# Fitting a nanobody to a Bacillus cupin domain

A phenylalanine sits on a strand of our target, a cupin domain-containing protein from Bacillus, among other aromatic side chains. Our binder is a nanobody, numbered sequentially along its chain. All structures and outcomes here are computed, and no affinity is measured.

Target: MIEDDGNYMTCPFIPFDNETKFEVYKMEIKSGGVHKSNPHYKGVKEYVFVSTGNIEIEIEDKVYRASSGEAVVFPGDVYHTYKNIGETTVSTFILFFYPNR

Starting binder: QVQLVESGGGLVQAGGSLRLSCAASGSISDVFLRGWYRQAPGKQRELVAAIIIGGVLIYADSVKGRFTLSRDNAKNTVYLQMNSLKPEDTAVYYCNVAKERSYWGQGTQVTVSS

A model of the two together, with the target as the first chain:
């Protein structure tokens, strides 16, 4: 599923696999873009790998920042917000790990 | 602490091949990401190819079908076989490991002449 709110785009990259228990999406956010994400299934972990640019991820009251070569790992079953605080488009791969499926 | 040493860069004609190597000072088999980024003059650093957790291979669209990432866990080494090189592949290539933090090599220059 691709969601377009003007500054935010995702698309499937690697589909869910029952043996690995994960799927991967490609995510891009234009400069100044903000996207609030709903919680995923209970127990899901999110691994955000930054390909290019800079991203800020707000999880409850905590803020995490990452640039190229860095990753953020957090529980994907809480509300979280992706922000592009930089001046160029940020590109990431997001791995969703479903340990309980 | 992980130290990363790249090798294999150089000057090559368009259509040619190079093989980059990155040797790590310790085990990198259980890291979030190990692979290669590149940075061309005037551009920001971008992912080229990586092995992420679960053994999944990721390639940038611009290199799919031309570059192949592989590994030798016994030698704590990742390799990037670069075939059908184009002038736009010219960049400094950096080995990267994302573990408890991000580790970078010093970079190796790849120059592809037309």

The starting model places the binder's CDR1 and CDR2 loops against that phenylalanine, target F49, and its neighbours. Each mutant carries binder substitutions and is compared with the baseline, the best design so far.

## I53→T and I58→R

Problem: Do these CDR2 substitutions weaken the predicted interaction?

Solution: Yes, greatly, and no reliable pose emerges. I53 rests against target Y47 and L95, and I58 against target F13 and F93. Polar replacements probably suit these greasy surfaces poorly, though either could be responsible.

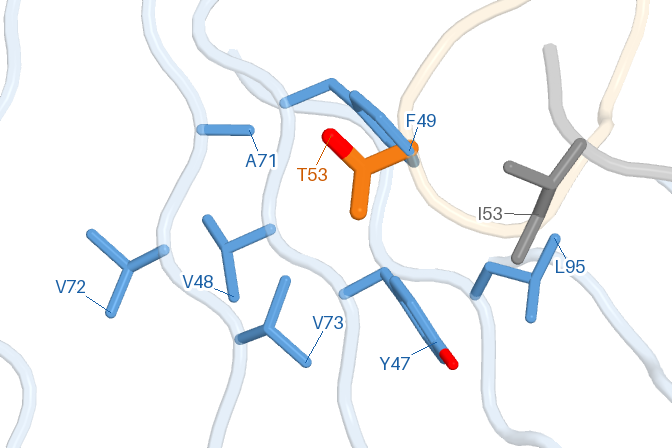
I53→T on the baseline pose near target Y47 and L95, with the old side chain gray, the new one orange and target residues blue. Dashes in these pictures mark polar contacts in a single prediction; the discussion ignores those that don't recur across predictions.

## L33→A and I52→F

Problem: Does this pair cost us any predicted binding?

Solution: No, binding roughly holds, in a different pose. In CDR1, A33 loses leucine's contact with target F49, while F52 in CDR2 touches F49 and adds target L95. These changes may offset each other. The baseline stays.

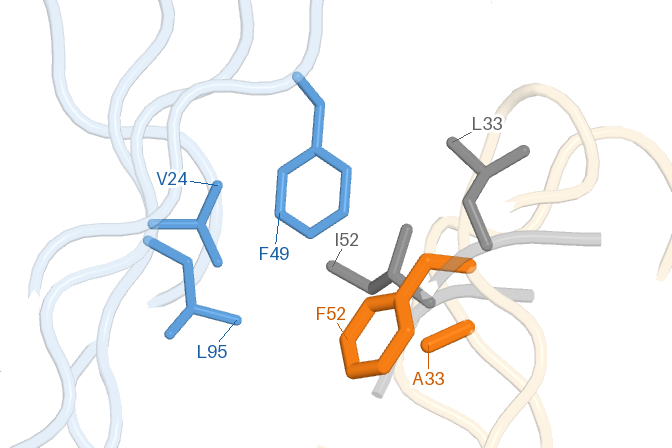
L33→A and I52→F near target F49 and L95.

## I52→L

Problem: Would I52→L be expected to bind less well than the baseline?

Solution: Yes, far less well, with no dependable pose. Leucine merely moves a branch of the side chain facing target F49, so the contacts leave this large drop unexplained.

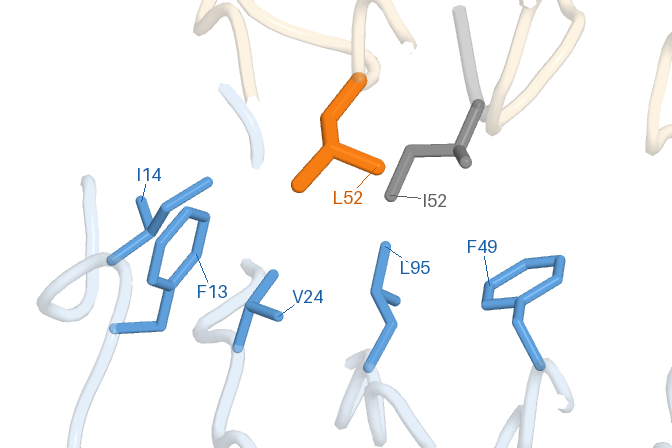
I52→L near target F49 and L95.

## I53→V and N96→E

Problem: How does this pair alter the modelled interaction?

Solution: It is sharply diminished, and the pose is uncertain. Valine shortens the side chain meeting target Y47 and L95. Glutamate puts charge in CDR3 where N96 touches target G69. Either might hurt.

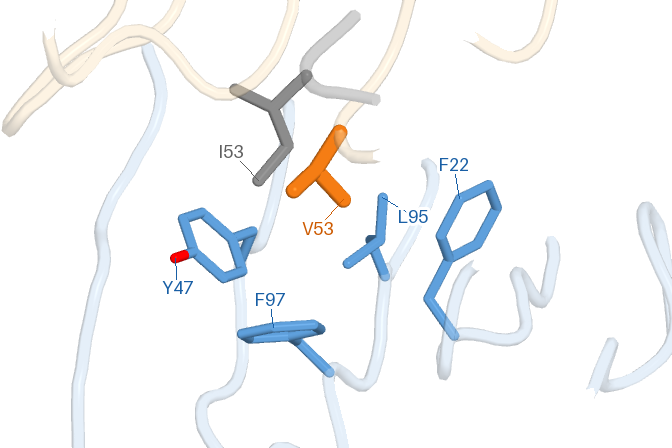
I53→V near target Y47 and L95.

## L57→I, N96→K and S102→T

Problem: Do these substitutions weaken the predicted interaction?

Solution: Yes, severely, leaving no trustworthy pose. L57 in CDR2 only grazes target I14. In CDR3, N96 touches target G69 and S102 hydrogen-bonds to its backbone, so added charge or bulk may disturb that spot.

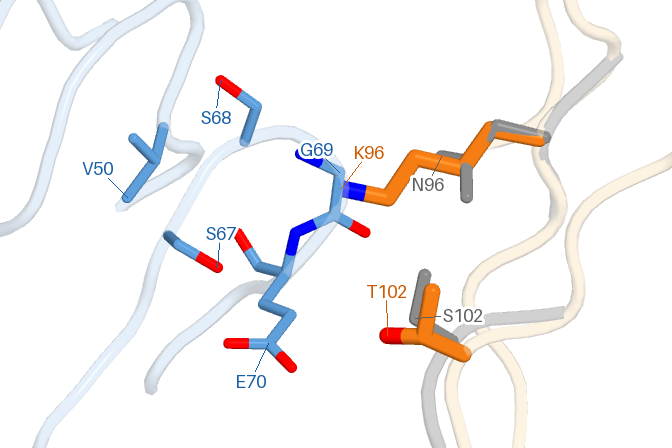
N96→K and S102→T on the baseline pose near target G69.

## I52→L, G54→F and A98→L

Problem: Does this trio cost us any predicted binding?

Solution: No, it gains a great deal and becomes the baseline. L52 keeps the contact with target F49. In CDR2, G54 only brushes target F22, whereas F54 lies against F22, L95 and F97. In CDR3, A98 skims target G69, whereas L98 covers F49, G69, E70 and A71. Since I52→L alone fares badly, the added hydrophobic coverage probably drives the gain, though F54 and L98 cannot be credited separately.

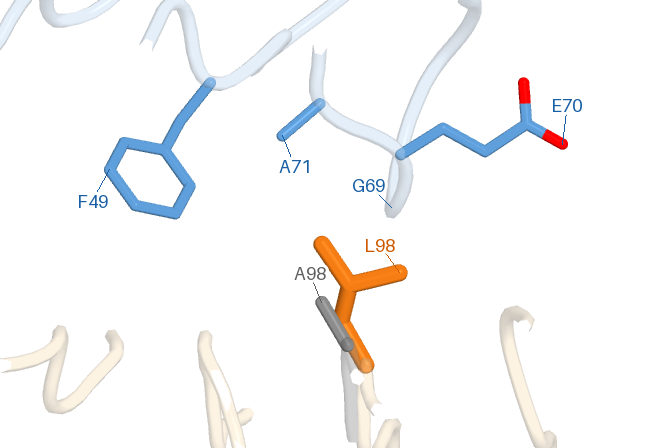
A98→L near target F49, G69, E70 and A71.

## L33→A, F54→G and L98→V

Problem: Would this mutant be expected to bind less well than the baseline?

Solution: Yes, far less well, and its placement is unreliable. Every substitution shrinks a side chain, plausibly uncovering both target F49 and the target's F22, L95 and F97 patch.

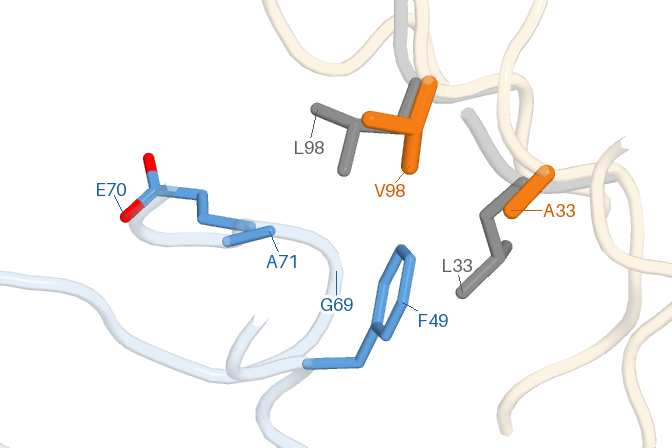
L33→A and L98→V on the baseline pose near target F49 and A71.

## L98→R

Problem: How does L98→R alter the modelled interaction?

Solution: It is greatly diminished. The pose changes, and R98 forms a salt bridge with target D17 and touches target F22. That apparently cannot replace leucine's fit around target F49 and A71.

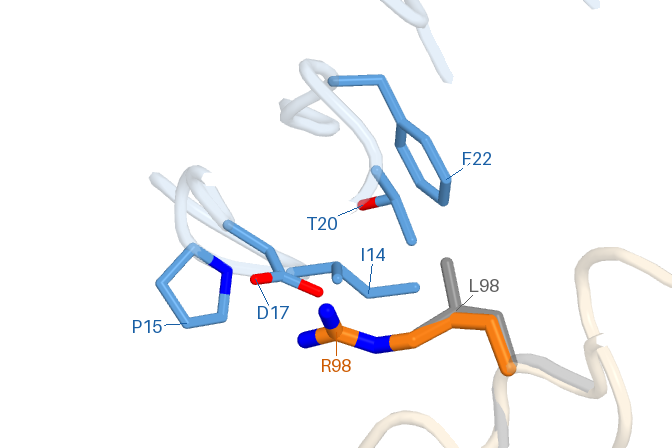
L98→R near target D17 and F22, with the old binder laid onto the new pose.

## L52→M, F54→Y and S102→Y

Problem: Do these substitutions weaken the predicted interaction?

Solution: Yes, greatly, with no convincing pose. Methionine adds flexibility beside target F49, Y54 brings a hydroxyl to a nonpolar patch, and Y102 may crowd target G69. Their effects are inseparable here.

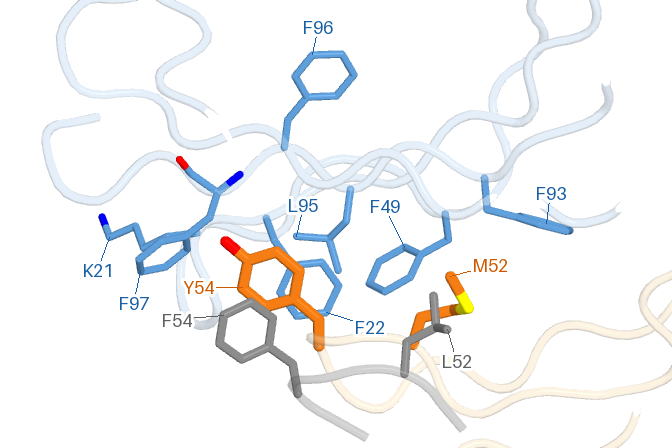
L52→M and F54→Y on the baseline pose near target F22, F49 and F97.

## L52→V

Problem: Does L52→V cost us any predicted binding?

Solution: Yes, much is lost. V52 still touches target F49, but the pose changes. The shorter side chain may not support the baseline's arrangement.

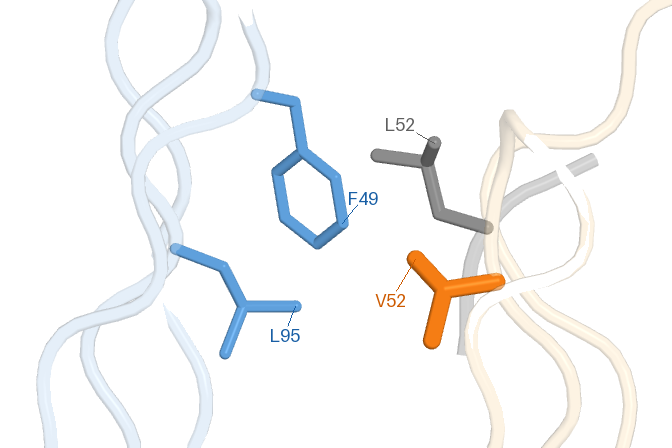
L52→V near target F49 and L95.

## I58→V

Problem: Would I58→V be expected to bind less well than the baseline?

Solution: No, it would bind better, and it becomes the baseline. Both residues contact target F13 and F93, so the contacts give no explanation. Perhaps the smaller valine sits more comfortably against these rings.

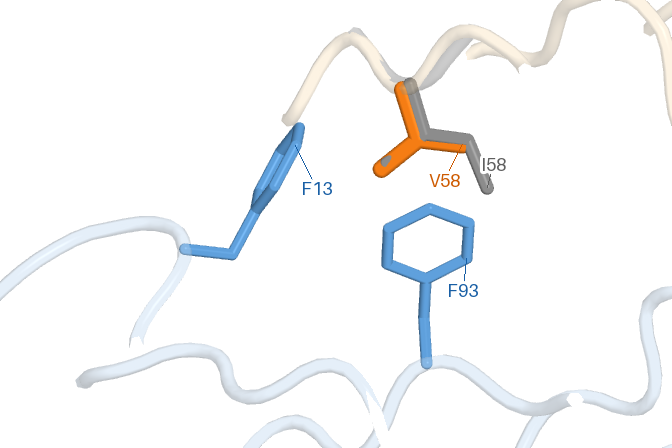
I58→V near target F13 and F93.

## L52→F and V58→I

Problem: How does this pair alter the modelled interaction?

Solution: It is sharply diminished, without a credible pose. Restoring I58 undoes the previous gain, and F52 may crowd target F49 in this background.

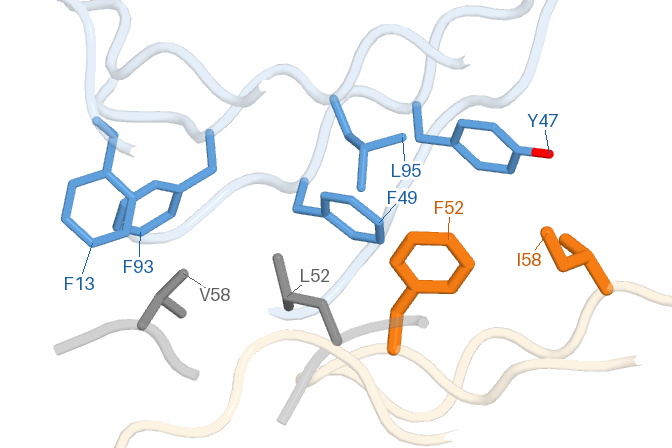
L52→F and V58→I near target F13, F49 and F93.

## L52→F and Y59→L

Problem: Do these substitutions weaken the predicted interaction?

Solution: Yes, severely, and the pose is again uncertain. Y59 in CDR2 only grazes target F13 and F93. Suspicion falls on F52, shared with the previous mutant, though it is not tested alone.

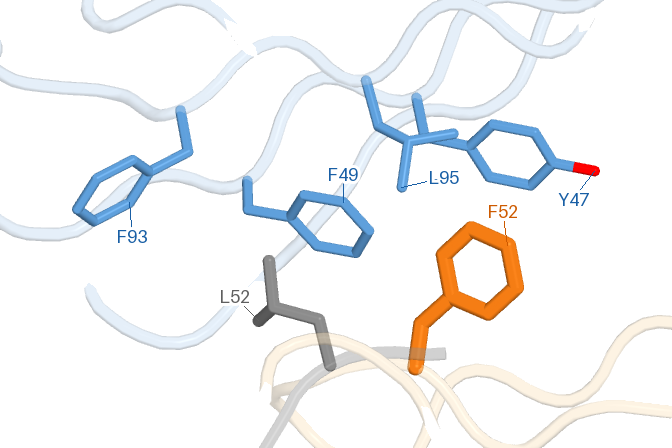
L52→F near target F49 and L95.

## F32→I and L33→A

Problem: Does this CDR1 pair cost us any predicted binding?

Solution: No, it gains binding and becomes the baseline. Both new residues still touch target F49, although I32 gives up F32's contacts with target Y47 and V73. Binder V56 now reaches target V24, while framework Y37 loses its hydrogen bonds to the backbone of target V50 and G69. A slimmer CDR1 may let the binder settle differently.

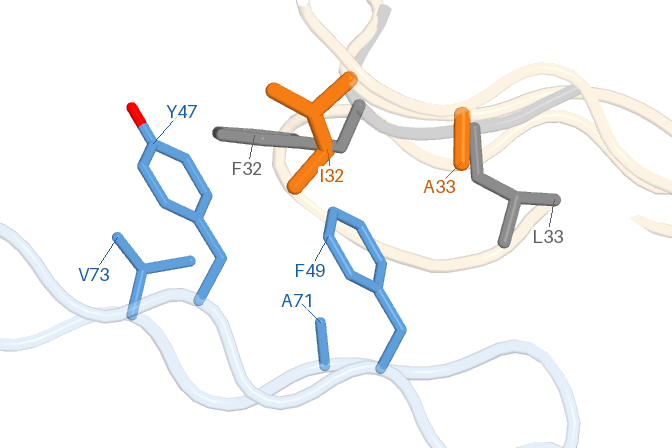
F32→I and L33→A near target Y47, F49 and V73.

## L52→D

Problem: Would L52→D be expected to bind less well than the baseline?

Solution: Yes, far less well, with no reliable pose. Burying a carboxylate against target F49 would strip away its water without supplying a partner, a likely reason.

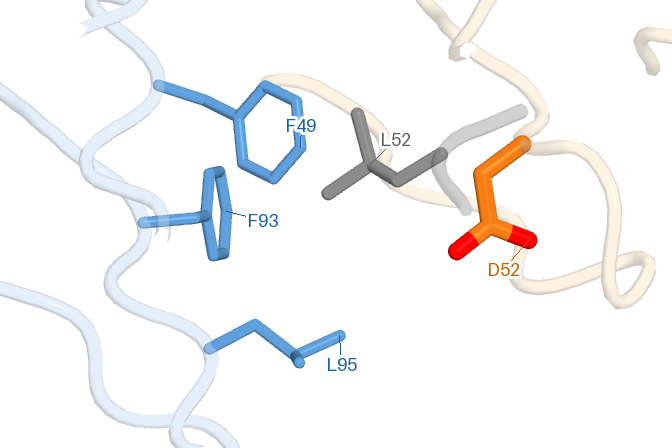
L52→D on the baseline pose near target F49.

## A33→Y

Problem: How does A33→Y alter the modelled interaction?

Solution: It is greatly diminished. Y33 keeps target F49 and adds a hydrogen bond to target G69's backbone, and binder Y37 regains its hydrogen bonds. However, binder L98 loses target F49 and binder V56 loses target V24. The large ring seems to displace more valuable hydrophobic contacts.

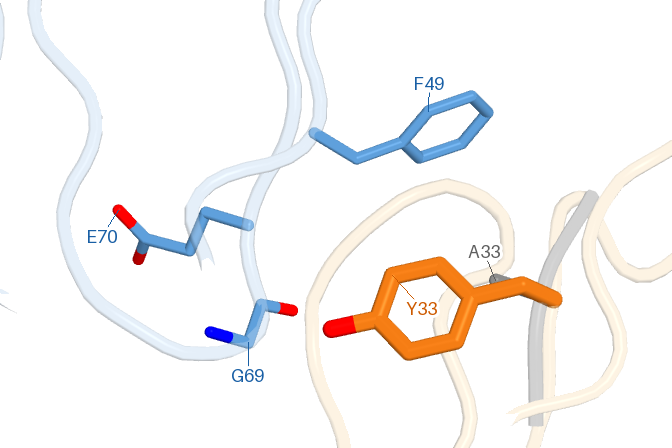
A33→Y near target F49 and G69.

## A33→M, L52→I and I53→R

Problem: Do these substitutions weaken the predicted interaction?

Solution: Yes, they weaken it. M33 touches target F49 and adds G69, I52 keeps target F49, and R53 keeps target Y47 but loses L95. Again binder Y37's hydrogen bonds return while binder V56 leaves target V24, a trade that may follow from bulk at binder position 33.

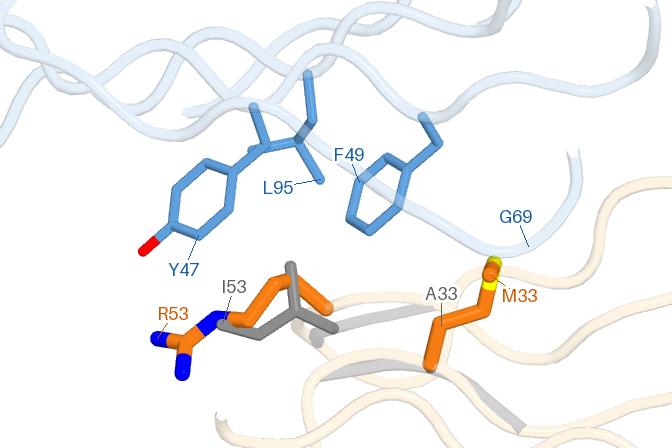
A33→M and I53→R near target Y47, F49, G69 and L95.

## F54→G and V58→I

Problem: Does this pair cost us any predicted binding?

Solution: Yes, much is lost. G54 only skims target T20 and F22, giving up L95 and F97, while I58 keeps target F13 and F93. Binder I53 gains target F22, but binder V56 loses target I14 and V24. Position 58 alone has a smaller effect earlier, so the missing ring probably matters considerably.

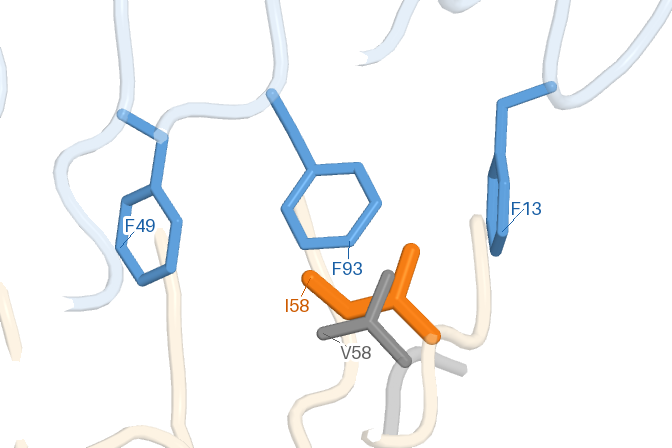
V58→I near target F13 and F93.

## What this target wants

The best design carries F32→I, L33→A, I52→L, G54→F, I58→V and A98→L. It is predicted to bind far better than the start, with a confidently modelled interface.

Final binder: QVQLVESGGGLVQAGGSLRLSCAASGSISDVIARGWYRQAPGKQRELVAAILIFGVLVYADSVKGRFTLSRDNAKNTVYLQMNSLKPEDTAVYYCNVLKERSYWGQGTQVTVSS

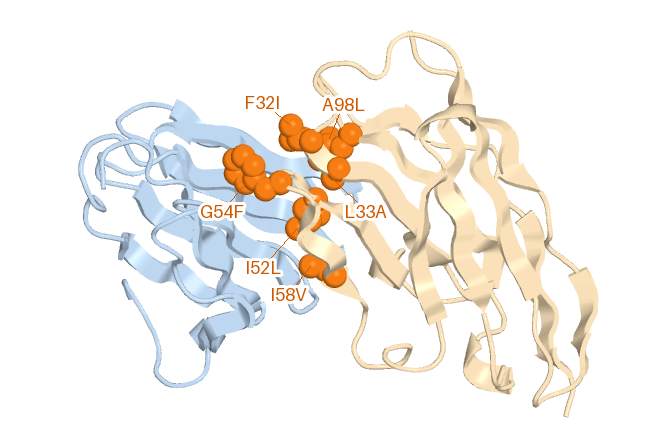
The final complex, with the target pale blue, the binder pale orange and side chains differing from the start as orange spheres.

The predictions favor closely fitted hydrophobic side chains. Binder I32, A33, L52 and L98 surround target F49, with position 33 best kept small in this background. Binder F54 lays an aromatic ring against target F22, L95 and F97, while the aliphatic I53 meets target Y47 and L95. Compact valines serve at binder position 56, against target I14, F22 and V24, and at 58, against target F13 and F93.

Polar contacts anchor the rest. The backbones of framework R45 and L47 hydrogen-bond to target T52 and S51, and framework D61 pairs with target K26, though none of these is varied. In CDR3, S102 hydrogen-bonds to target G69.

The predictions disfavor charge at binder positions 52 and 98, bulk at 33, valine at 52 and probably losing the ring at 54. Extra hydrogen bonds do not appear to repay lost hydrophobic contact. Context matters too: leucine at 52 is disfavored alone yet belongs to the best design.